The target is a DUF3892 domain-containing protein from Leuconostoc, possibly a single domain of the full protein. Its binding site spans a helix, an exposed strand edge and the neighbouring loops, and the binder is a 126-residue nanobody (VHH).

Target sequence: MNKERVLIIKLSEIKNETGWLKDRVSGAWRINLDTIIKKNITHVVAMYQQKVVDDYSLGDEAGYHLTGDDAGRVWFDLVEYEGNSPLKGKRFDYKTANPATTKDLQELLEIEVK

Starting nanobody: QVQLQESGGGLVQAGGSLRLSCAASGRTLDIYSTGWYRQAPGKEREFVATISWEGSIYYADSVKGRFTISRDNAKNTVYLQMNSLKPEDTAVYYCAAVLILEPTPLYVRVSLRRYWGQGTQVTVSS

Backbone model:
């Protein structure tokens, strides 16, 4: 069976400015953009301290930097879900060194904590 | 909009070779990263090979050393040369392309929409 794969962004901080979260999650991150395309990833999950603070769908456009402090890093357009974001508020025991990673959604759901 | 048409599939004995073609129309492939994917019955579509807009090439581990991707910009066509074919290579092979929207010296912007061909069947008999 085909399984959905999600992009997970682990944040080290949260700020209460309107729009800050979406802007921060959109980039720039060290992840291979070809991986996003090859694995047909359309769902982005923002986590802070094991909690999903919001999740988004990917928009139609993305990019990567060639030079500067962000060289090799990726940004992408985010689209807010109408109504409830599917994973917002859930907690997962998801431990990684890299703040931008991908995971099979079903495997992620298996490590949900309460 | 780019339109993609695969050809060159067929029935071949194990150890044999096939060359797939992905002919593009509507737009030139020199502004796309283009690749091949395959789907065997009952399995997920999997990555096979890609050639980026600037010419970088990547292969799935299962095909490295046996398959070669190439692009001919004059013919607006991407090829997949498949050698040393095995029964497990049996699948429908799809061409797919991703549009490069804004390549600049500082960054590259791309479309995340993938344009697919209709597929060509490859069957490898033992």
């Amino acid at each position: 069976m085909n399984k959905e794969r999600v992009l997970i962004i682990k944040l080290s901080e949260i700020k209460n400015e309107t729009g800050w979260l979406k802007d921060r999650v959109s980039g720039a991150w060290r992840i291979n953009l070809d991986t996003i395309i090859k694995k047909n990833i359309t769902h982005v999950v923002a986590m802070y301290q094991q909690k999903v603070v919001d999740d988004y769908s990917l928009g139609d456009e993305a990019g990567y930097h060639l030079t500067g402090d962000d060289a090799g890093r990726v940004w992408f357009d985010l689209v807010e879900y109408e109504g409830n974001s599917p994973l917002k508020g859930k907690r997962f025991d998801y431990k990684t060194a890299n703040p931008a990673t991908t995971k099979d959604l079903q495997e992620l759901l298996e490590i949900e904590v309460k | 909009q780019v339109q993609l048409q695969e050809s060159g599939g067929g029935l071949v004995q194990a150890g044999g070779s096939l060359r797939l073609s992905c002919a593009a129309s509507g737009r030139t492939l020199d502004i796309y990263s283009t690749g091949w994917y395959r789907q065997a019955p009952g399995k997920e579509r999997e990555f096979v090979a890609t050639i980026s807009w600037e010419g970088s090439i990547y292969y799935a581990d299962s095909v490295k050393g046996r398959f070669t991707i190439s692009r001919d910009n004059a013919k607006n066509t991407v090829y997949l040369q498949m050698n040393s074919l095995k029964p497990e290579d049996t699948a429908v092979y799809y061409c797919a392309a991703v549009l490069i929207l804004e390549p600049t010296p500082l960054y590259v912007r791309v479309s995340l929409r993938r344009y697919w061909g209709q597929g060509t069947q490859v069957t490898v008999s033992s």

The target's helix presents Leu33, Asp34, Ile37 and Lys38, while its stretch from Asp60 to Leu66 pairs backbone to backbone with the nanobody's CDR3. Numbering is sequential along each chain and follows no antibody scheme. All structures and binding effects here are computed, not measured. Each step makes one mutation in the running best nanobody and is compared with it.

Step 1 is L106R in CDR3, where Leu106 shares a backbone hydrogen bond with target Leu66. With L106R, predicted binding comes out weaker than for the running best, so leucine stays. The model cannot place the variant reliably, which leaves the cause uncertain.

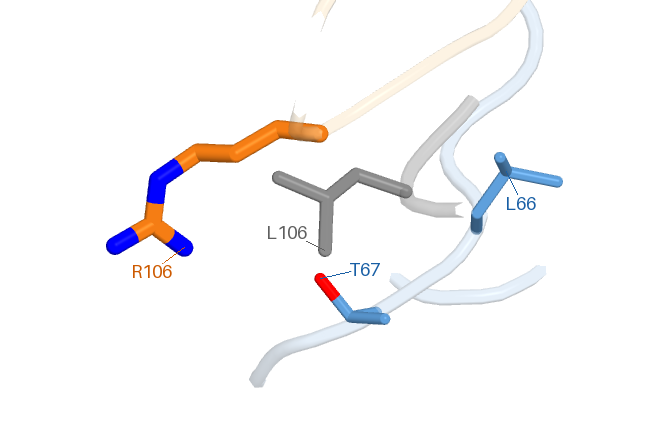
L106R beside target Leu66 and Thr67, with the old side chain in gray, the new one in orange and target residues in blue. Throughout, dashed lines are the polar contacts of just the one model drawn; the text goes by what most predictions agree on, which may be fewer bonds.

Step 2, R114E, reverses the charge of a CDR3 residue that hydrogen-bonds to the backbone of target Ile37. From what the model says, R114E likely has little effect on binding, and it is not kept. Glu114 rests against Ile37 and the nanobody shifts. Its Arg27 forms a salt bridge with target Glu61 and its Tyr107 meets target Gly63 and His65, perhaps offsetting the hydrogen bonds lost at binder positions 106 and 114.

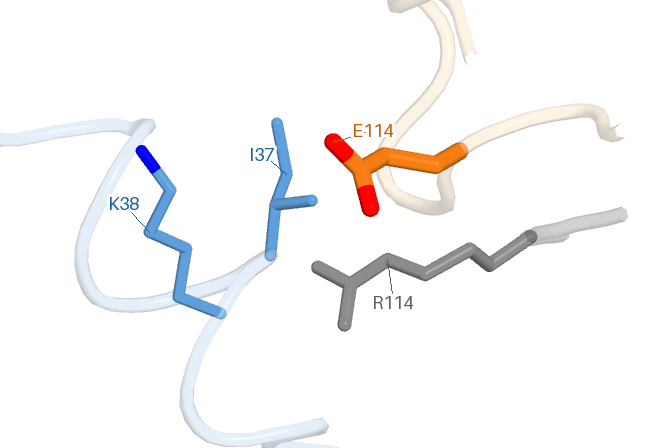
R114E beside target Ile37 and Lys38.

Step 3 is P105D, at a CDR3 proline that only grazes target Leu66 and Thr67. The change is predicted to help binding greatly and is carried forward. Asp105 makes no closer contact, but in CDR1, Tyr32 now hydrogen-bonds to target Asp34 and lies against Ile37. The benefit seems indirect: replacing a rigid proline may let the loops settle better.

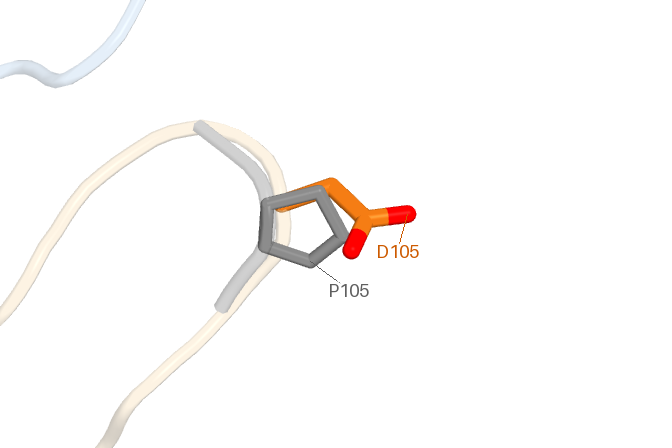
P105D, with no target residue near enough to draw.

Step 4, L106I, puts an isomer of leucine at the CDR3 position paired with target Leu66. Computed binding comes out far weaker than for the running best, and the mutation is dropped. The backbone bond survives. Although binder Arg109 and Leu112 gain contacts, Tyr32 loses its bond to target Asp34, Tyr58 leaves target Lys38 and Tyr107 leaves target Trp75. Leucine's particular shape may matter to how the loop sits.

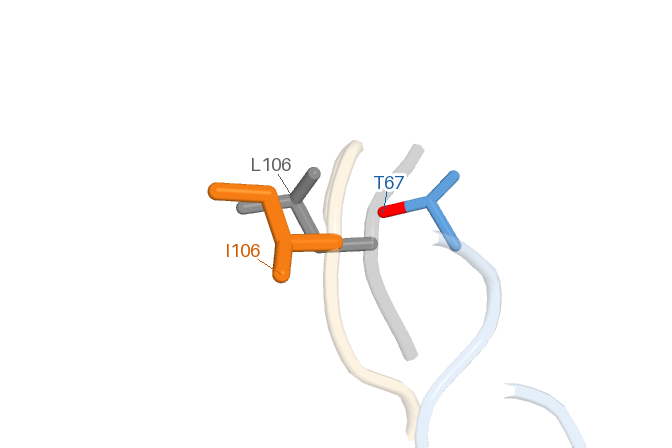
L106I beside target Thr67.

Step 5 is Y58N in CDR2, where Tyr58 hydrogen-bonds to target Asn32 and lies across Asp34 and Lys38. The model suggests that Y58N likely diminishes binding, so tyrosine stays. Asn58 scarcely reaches the helix, and binder Tyr32 and Arg114 lose contacts with target Ile37 and Asn40, respectively. The small amide probably cannot cover the surface that the ring does.

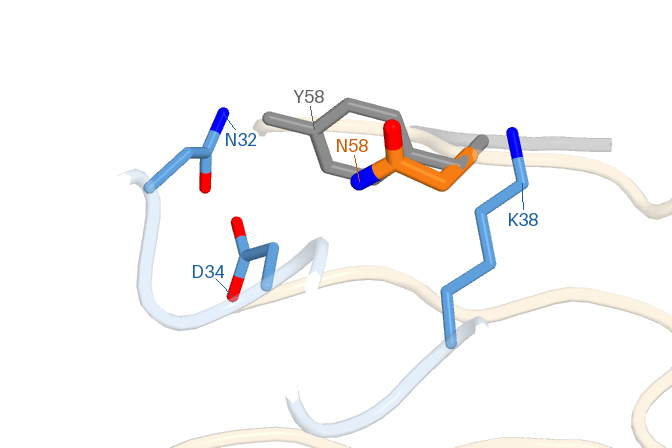
Y58N beside target Asn32, Asp34 and Lys38.

Step 6 is L112H. In CDR3, Leu112 nestles among target Ile37, Leu58, Asp60, Glu61 and Ala62, and shares a backbone hydrogen bond with Asp60. The change is predicted to hurt binding badly and is discarded. No dependable bound arrangement emerges, plausibly because a polar ring fits poorly where leucine fills the space between helix and strand.

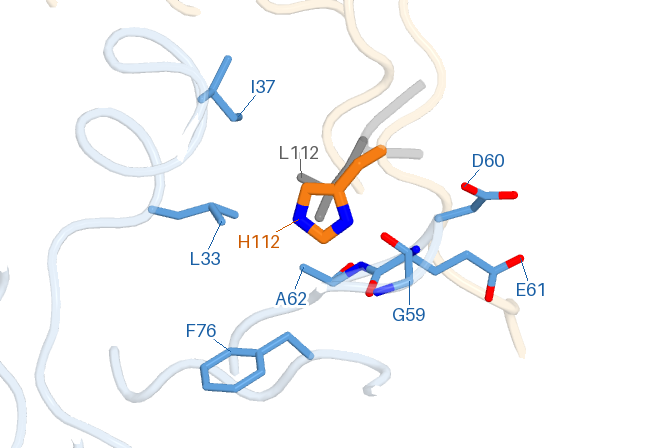
L112H laid onto the earlier design's pose, among target Leu33, Ile37, Gly59, Asp60, Glu61, Ala62 and Phe76.

Step 7 is S52N, at a CDR2 serine with no lasting target contact. With S52N, modelled binding comes out far stronger, and the mutation joins P105D in the running best. Asn52 touches and hydrogen-bonds to target Asp34, and its neighbour Trp53 gains a hydrogen bond to target Tyr64. The longer amide probably reaches a carboxylate that serine cannot, outweighing some packing lost by binder Tyr107, Val110 and Leu112.

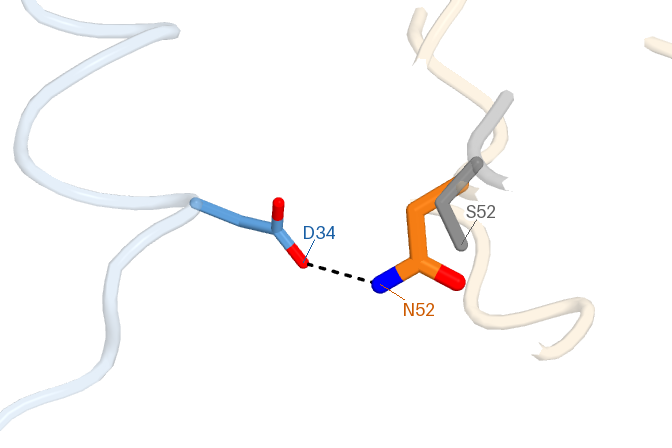
S52N beside target Asp34.

Step 8 is R114H. By now, Arg114 in CDR3 lies against target Ile37 and hydrogen-bonds both to its backbone and to Asn40. From what the model says, R114H likely diminishes binding sharply, so arginine stays. His114 still touches Ile37 but makes neither bond, and binder Tyr32 parts from target Tyr64. Lost reach may be the cause. Glutamate's milder result comes in a different setting, with a shifted pose and no Asn40 bond to lose.

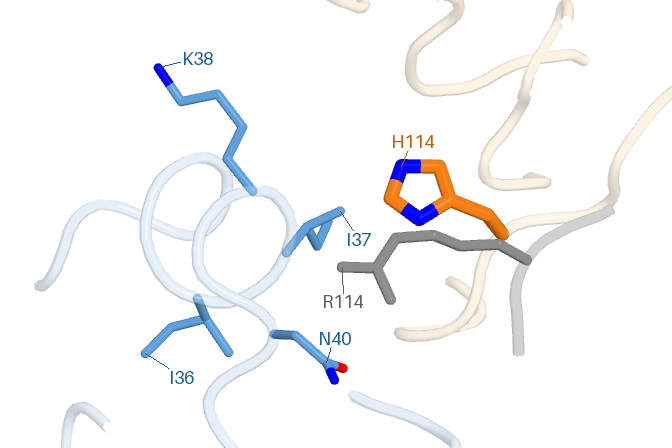
R114H beside target Ile36, Ile37, Lys38 and Asn40.

Step 9, V98P, alters a valine near the start of CDR3 that leans on target Ile37. The change is expected to hurt binding severely and is not kept. Pro98 still meets Ile37 and CDR3 gains contacts elsewhere, but binder Tyr32 loses its hold on target Asp34 and Ile37. Proline's constrained backbone may disturb the seating of nearby CDR1.

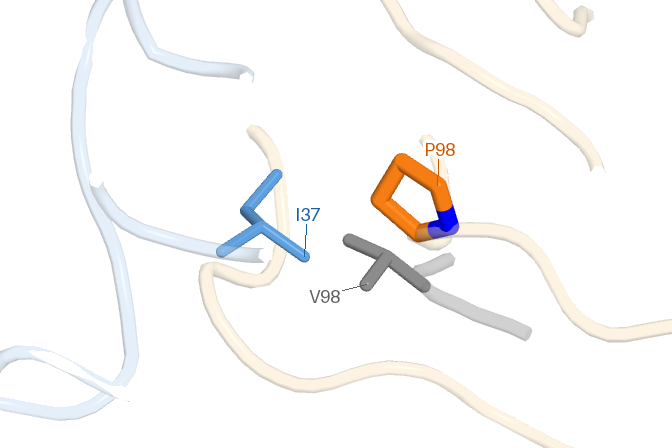
V98P beside target Ile37.

Step 10 is S56Y, at a CDR2 serine that just brushes target Asp34. Predicted binding comes out about equal to the running best, which stays unchanged. Tyr56 finds no stable partner, though binder Glu54 and Tyr58 gain hydrogen bonds to target Tyr64 and Asp34, respectively. The position probably lies at the rim, with room for a ring.

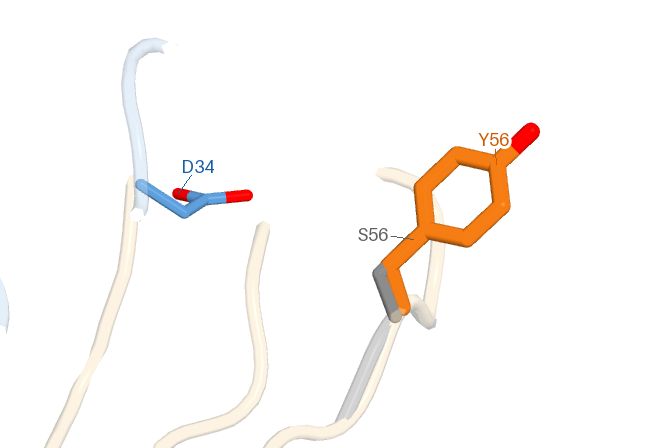
S56Y beside target Asp34.

Step 11 is R113K in CDR3, where Arg113 rests on target Asp60 and forms a salt bridge with it. According to the model, R113K likely leaves binding much the same, and it is not adopted. Lysine keeps both interactions, as might be expected of another flexible, positive side chain, while framework Glu44 loses touch with target Asn2.

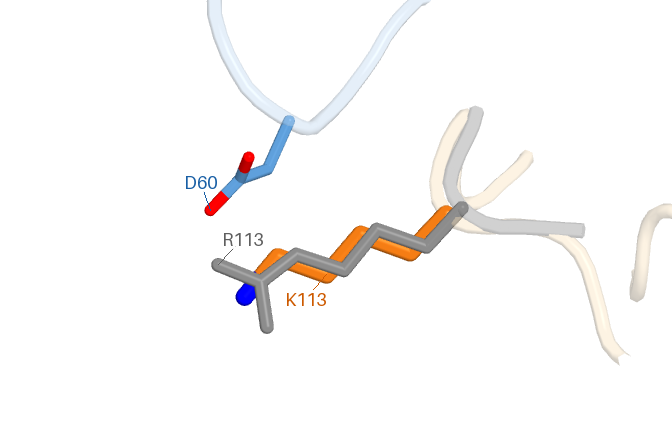
R113K beside target Asp60.

Step 12, R113Y, replaces the same partner of target Asp60 with an aromatic residue. The change is computed to hurt binding greatly, so arginine remains. Tyr113 touches Asp60 with a hydrogen bond in place of the salt bridge, while binder Tyr32, Asn52 and Tyr58 lose packing against the target helix. Accommodating the stiff, bulky ring may loosen that side of the interface.

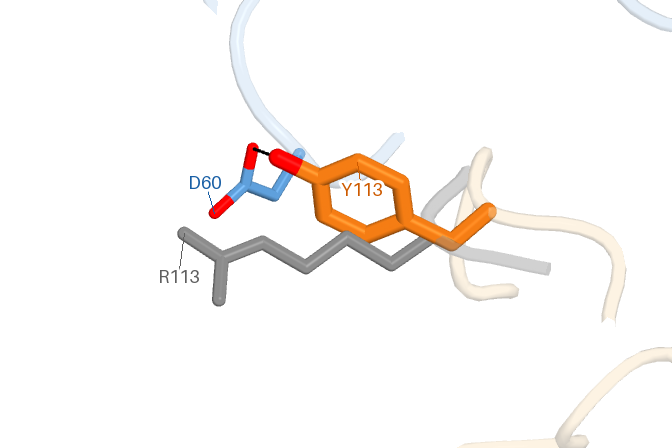
R113Y beside target Asp60.

Step 13, L106S, places a small polar residue at the CDR3 position that pairs with target Leu66. With L106S, predicted binding comes out far weaker, and leucine is retained. The backbone bond persists, binder Val110 leaves target Leu33, and binder Leu112 regains target Ile37. These shifts do not readily explain so large a loss, but the arginine, isoleucine and serine results together suggest that the leucine side chain supports the loop's shape.

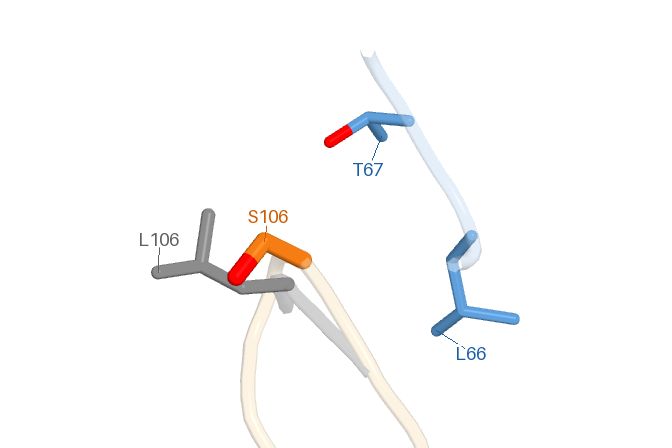
L106S beside target Leu66 and Thr67.

Step 14 is S33D, at a CDR1 serine in marginal contact with target Ile37. The model indicates that S33D likely diminishes binding a great deal, and it is set aside. Asp33 is no more engaged than serine. CDR3 gains contacts, but binder Tyr32 and Trp53 both lose theirs with target Tyr64. A carboxylate may be unwelcome near the target's nonpolar Ile37 and acidic Asp34.

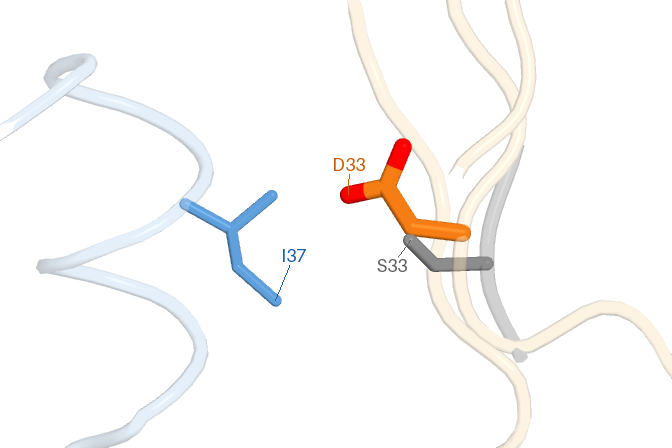
S33D beside target Ile37.

Step 15 is P103L, at a CDR3 proline that makes no consistent contact with the target. The change helps predicted binding and joins P105D and S52N in the running best. Leu103 only skims target Leu66, but binder Trp53 now packs there in place of Val108, and binder Glu54 hydrogen-bonds to target Tyr64. A less constrained CDR3 may let CDR2 sit closer.

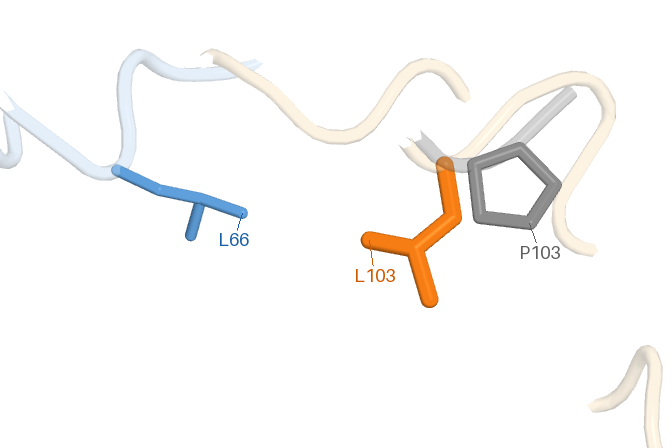
P103L beside target Leu66.

Step 16, S56T, adds a methyl group to the CDR2 serine at the fringe of target Asp34. Modelled binding comes out level with the running best, so serine stays. Thr56 has no regular target contact, and binder Trp53 slips off target Leu66. As with tyrosine, the result suggests that this side chain contributes little.

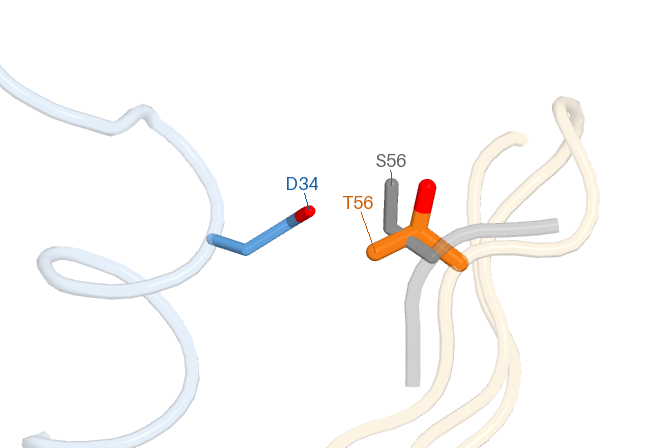
S56T beside target Asp34.

Step 17, D105E, lengthens the CDR3 aspartate that lightly touches target Leu66 and Thr67. From what the model says, D105E likely has no real effect on binding, and aspartate is kept. The contacts are unchanged. The earlier gain here could reflect either the removal of proline or the added negative charge, since both acids share these features.

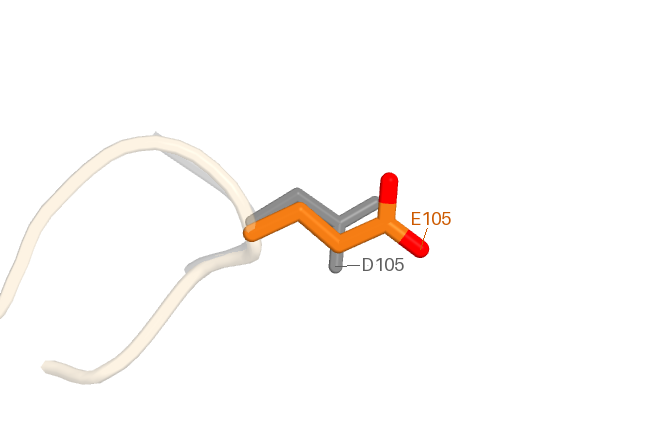
D105E, with no target residue within drawing range.

Step 18, R113N, puts a short, neutral amide in place of the CDR3 arginine that bridges to target Asp60. The change is predicted to be roughly neutral for binding and is not carried forward. Asn113 hardly reaches Asp60, so the salt bridge appears dispensable. Tyrosine's penalty therefore more likely comes from its shape than from the missing charge.

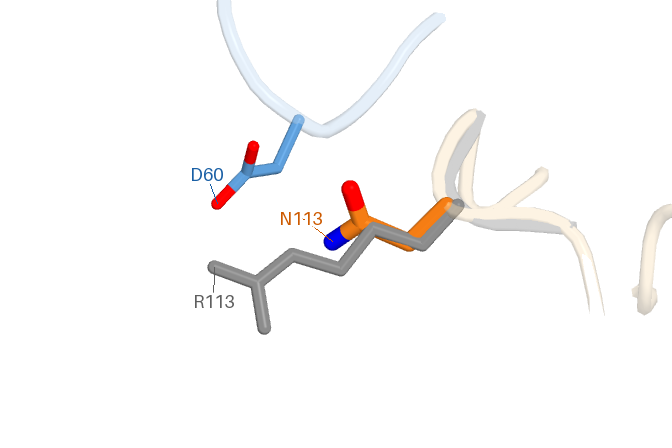
R113N beside target Asp60.

Step 19 is V110L in CDR3, where Val110 touches target Leu33 and pairs with the backbone of Ala62. With V110L, computed binding comes out weaker than for the running best, so valine stays. Leu110 keeps those contacts and adds packing on Ala62. However, binder Tyr32 loses target Leu33, and binder Val108 replaces Trp53 against target Leu66. The larger side chain may crowd its neighbours.

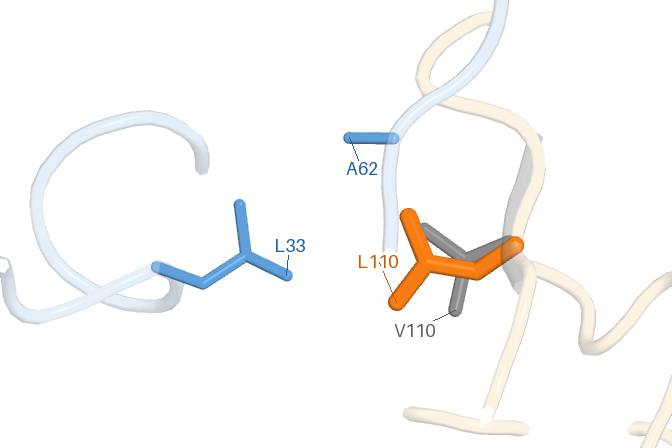
V110L beside target Leu33 and Ala62.

The best design overall carries S52N, P103L and P105D. It is predicted to bind far better than the starting nanobody, and its interface is modelled with confidence.

Final nanobody: QVQLQESGGGLVQAGGSLRLSCAASGRTLDIYSTGWYRQAPGKEREFVATINWEGSIYYADSVKGRFTISRDNAKNTVYLQMNSLKPEDTAVYYCAAVLILELTDLYVRVSLRRYWGQGTQVTVSS

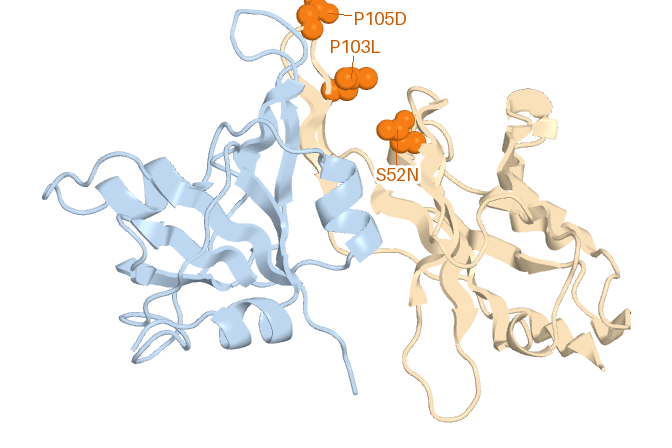
The whole final complex, with the target in pale blue, the binder in pale orange and the side chains changed by S52N, P103L and P105D as orange spheres.

The predictions favor a binder that holds the target's strand edge and helix together. Along the edge, binder Leu106, Val108, Val110 and Leu112 pair with the backbone of target Leu66, Tyr64, Ala62 and Asp60. Side-chain shape still matters there, with leucine preferred at 106 and 112 and the compact valine at 110. At the helix, target Asp34 is best served by hydrogen-bond donors, binder Tyr32 and Asn52, with Tyr58 providing aromatic cover. Binder Val98 lies against target Ile37, and the long Arg114 reaches that residue's backbone and target Asn40.

The predictions also favor replacing the binder's prolines, with leucine at 103 and either acid at 105, although these residues scarcely meet the target. Binder position 56 tolerates small or large side chains, and 113 accepts arginine, lysine or asparagine. The choices to avoid are proline at 98, aspartate at 33, asparagine at 58, histidine at 112 or 114, tyrosine at 113, and even conservative swaps such as isoleucine at 106 or leucine at 110.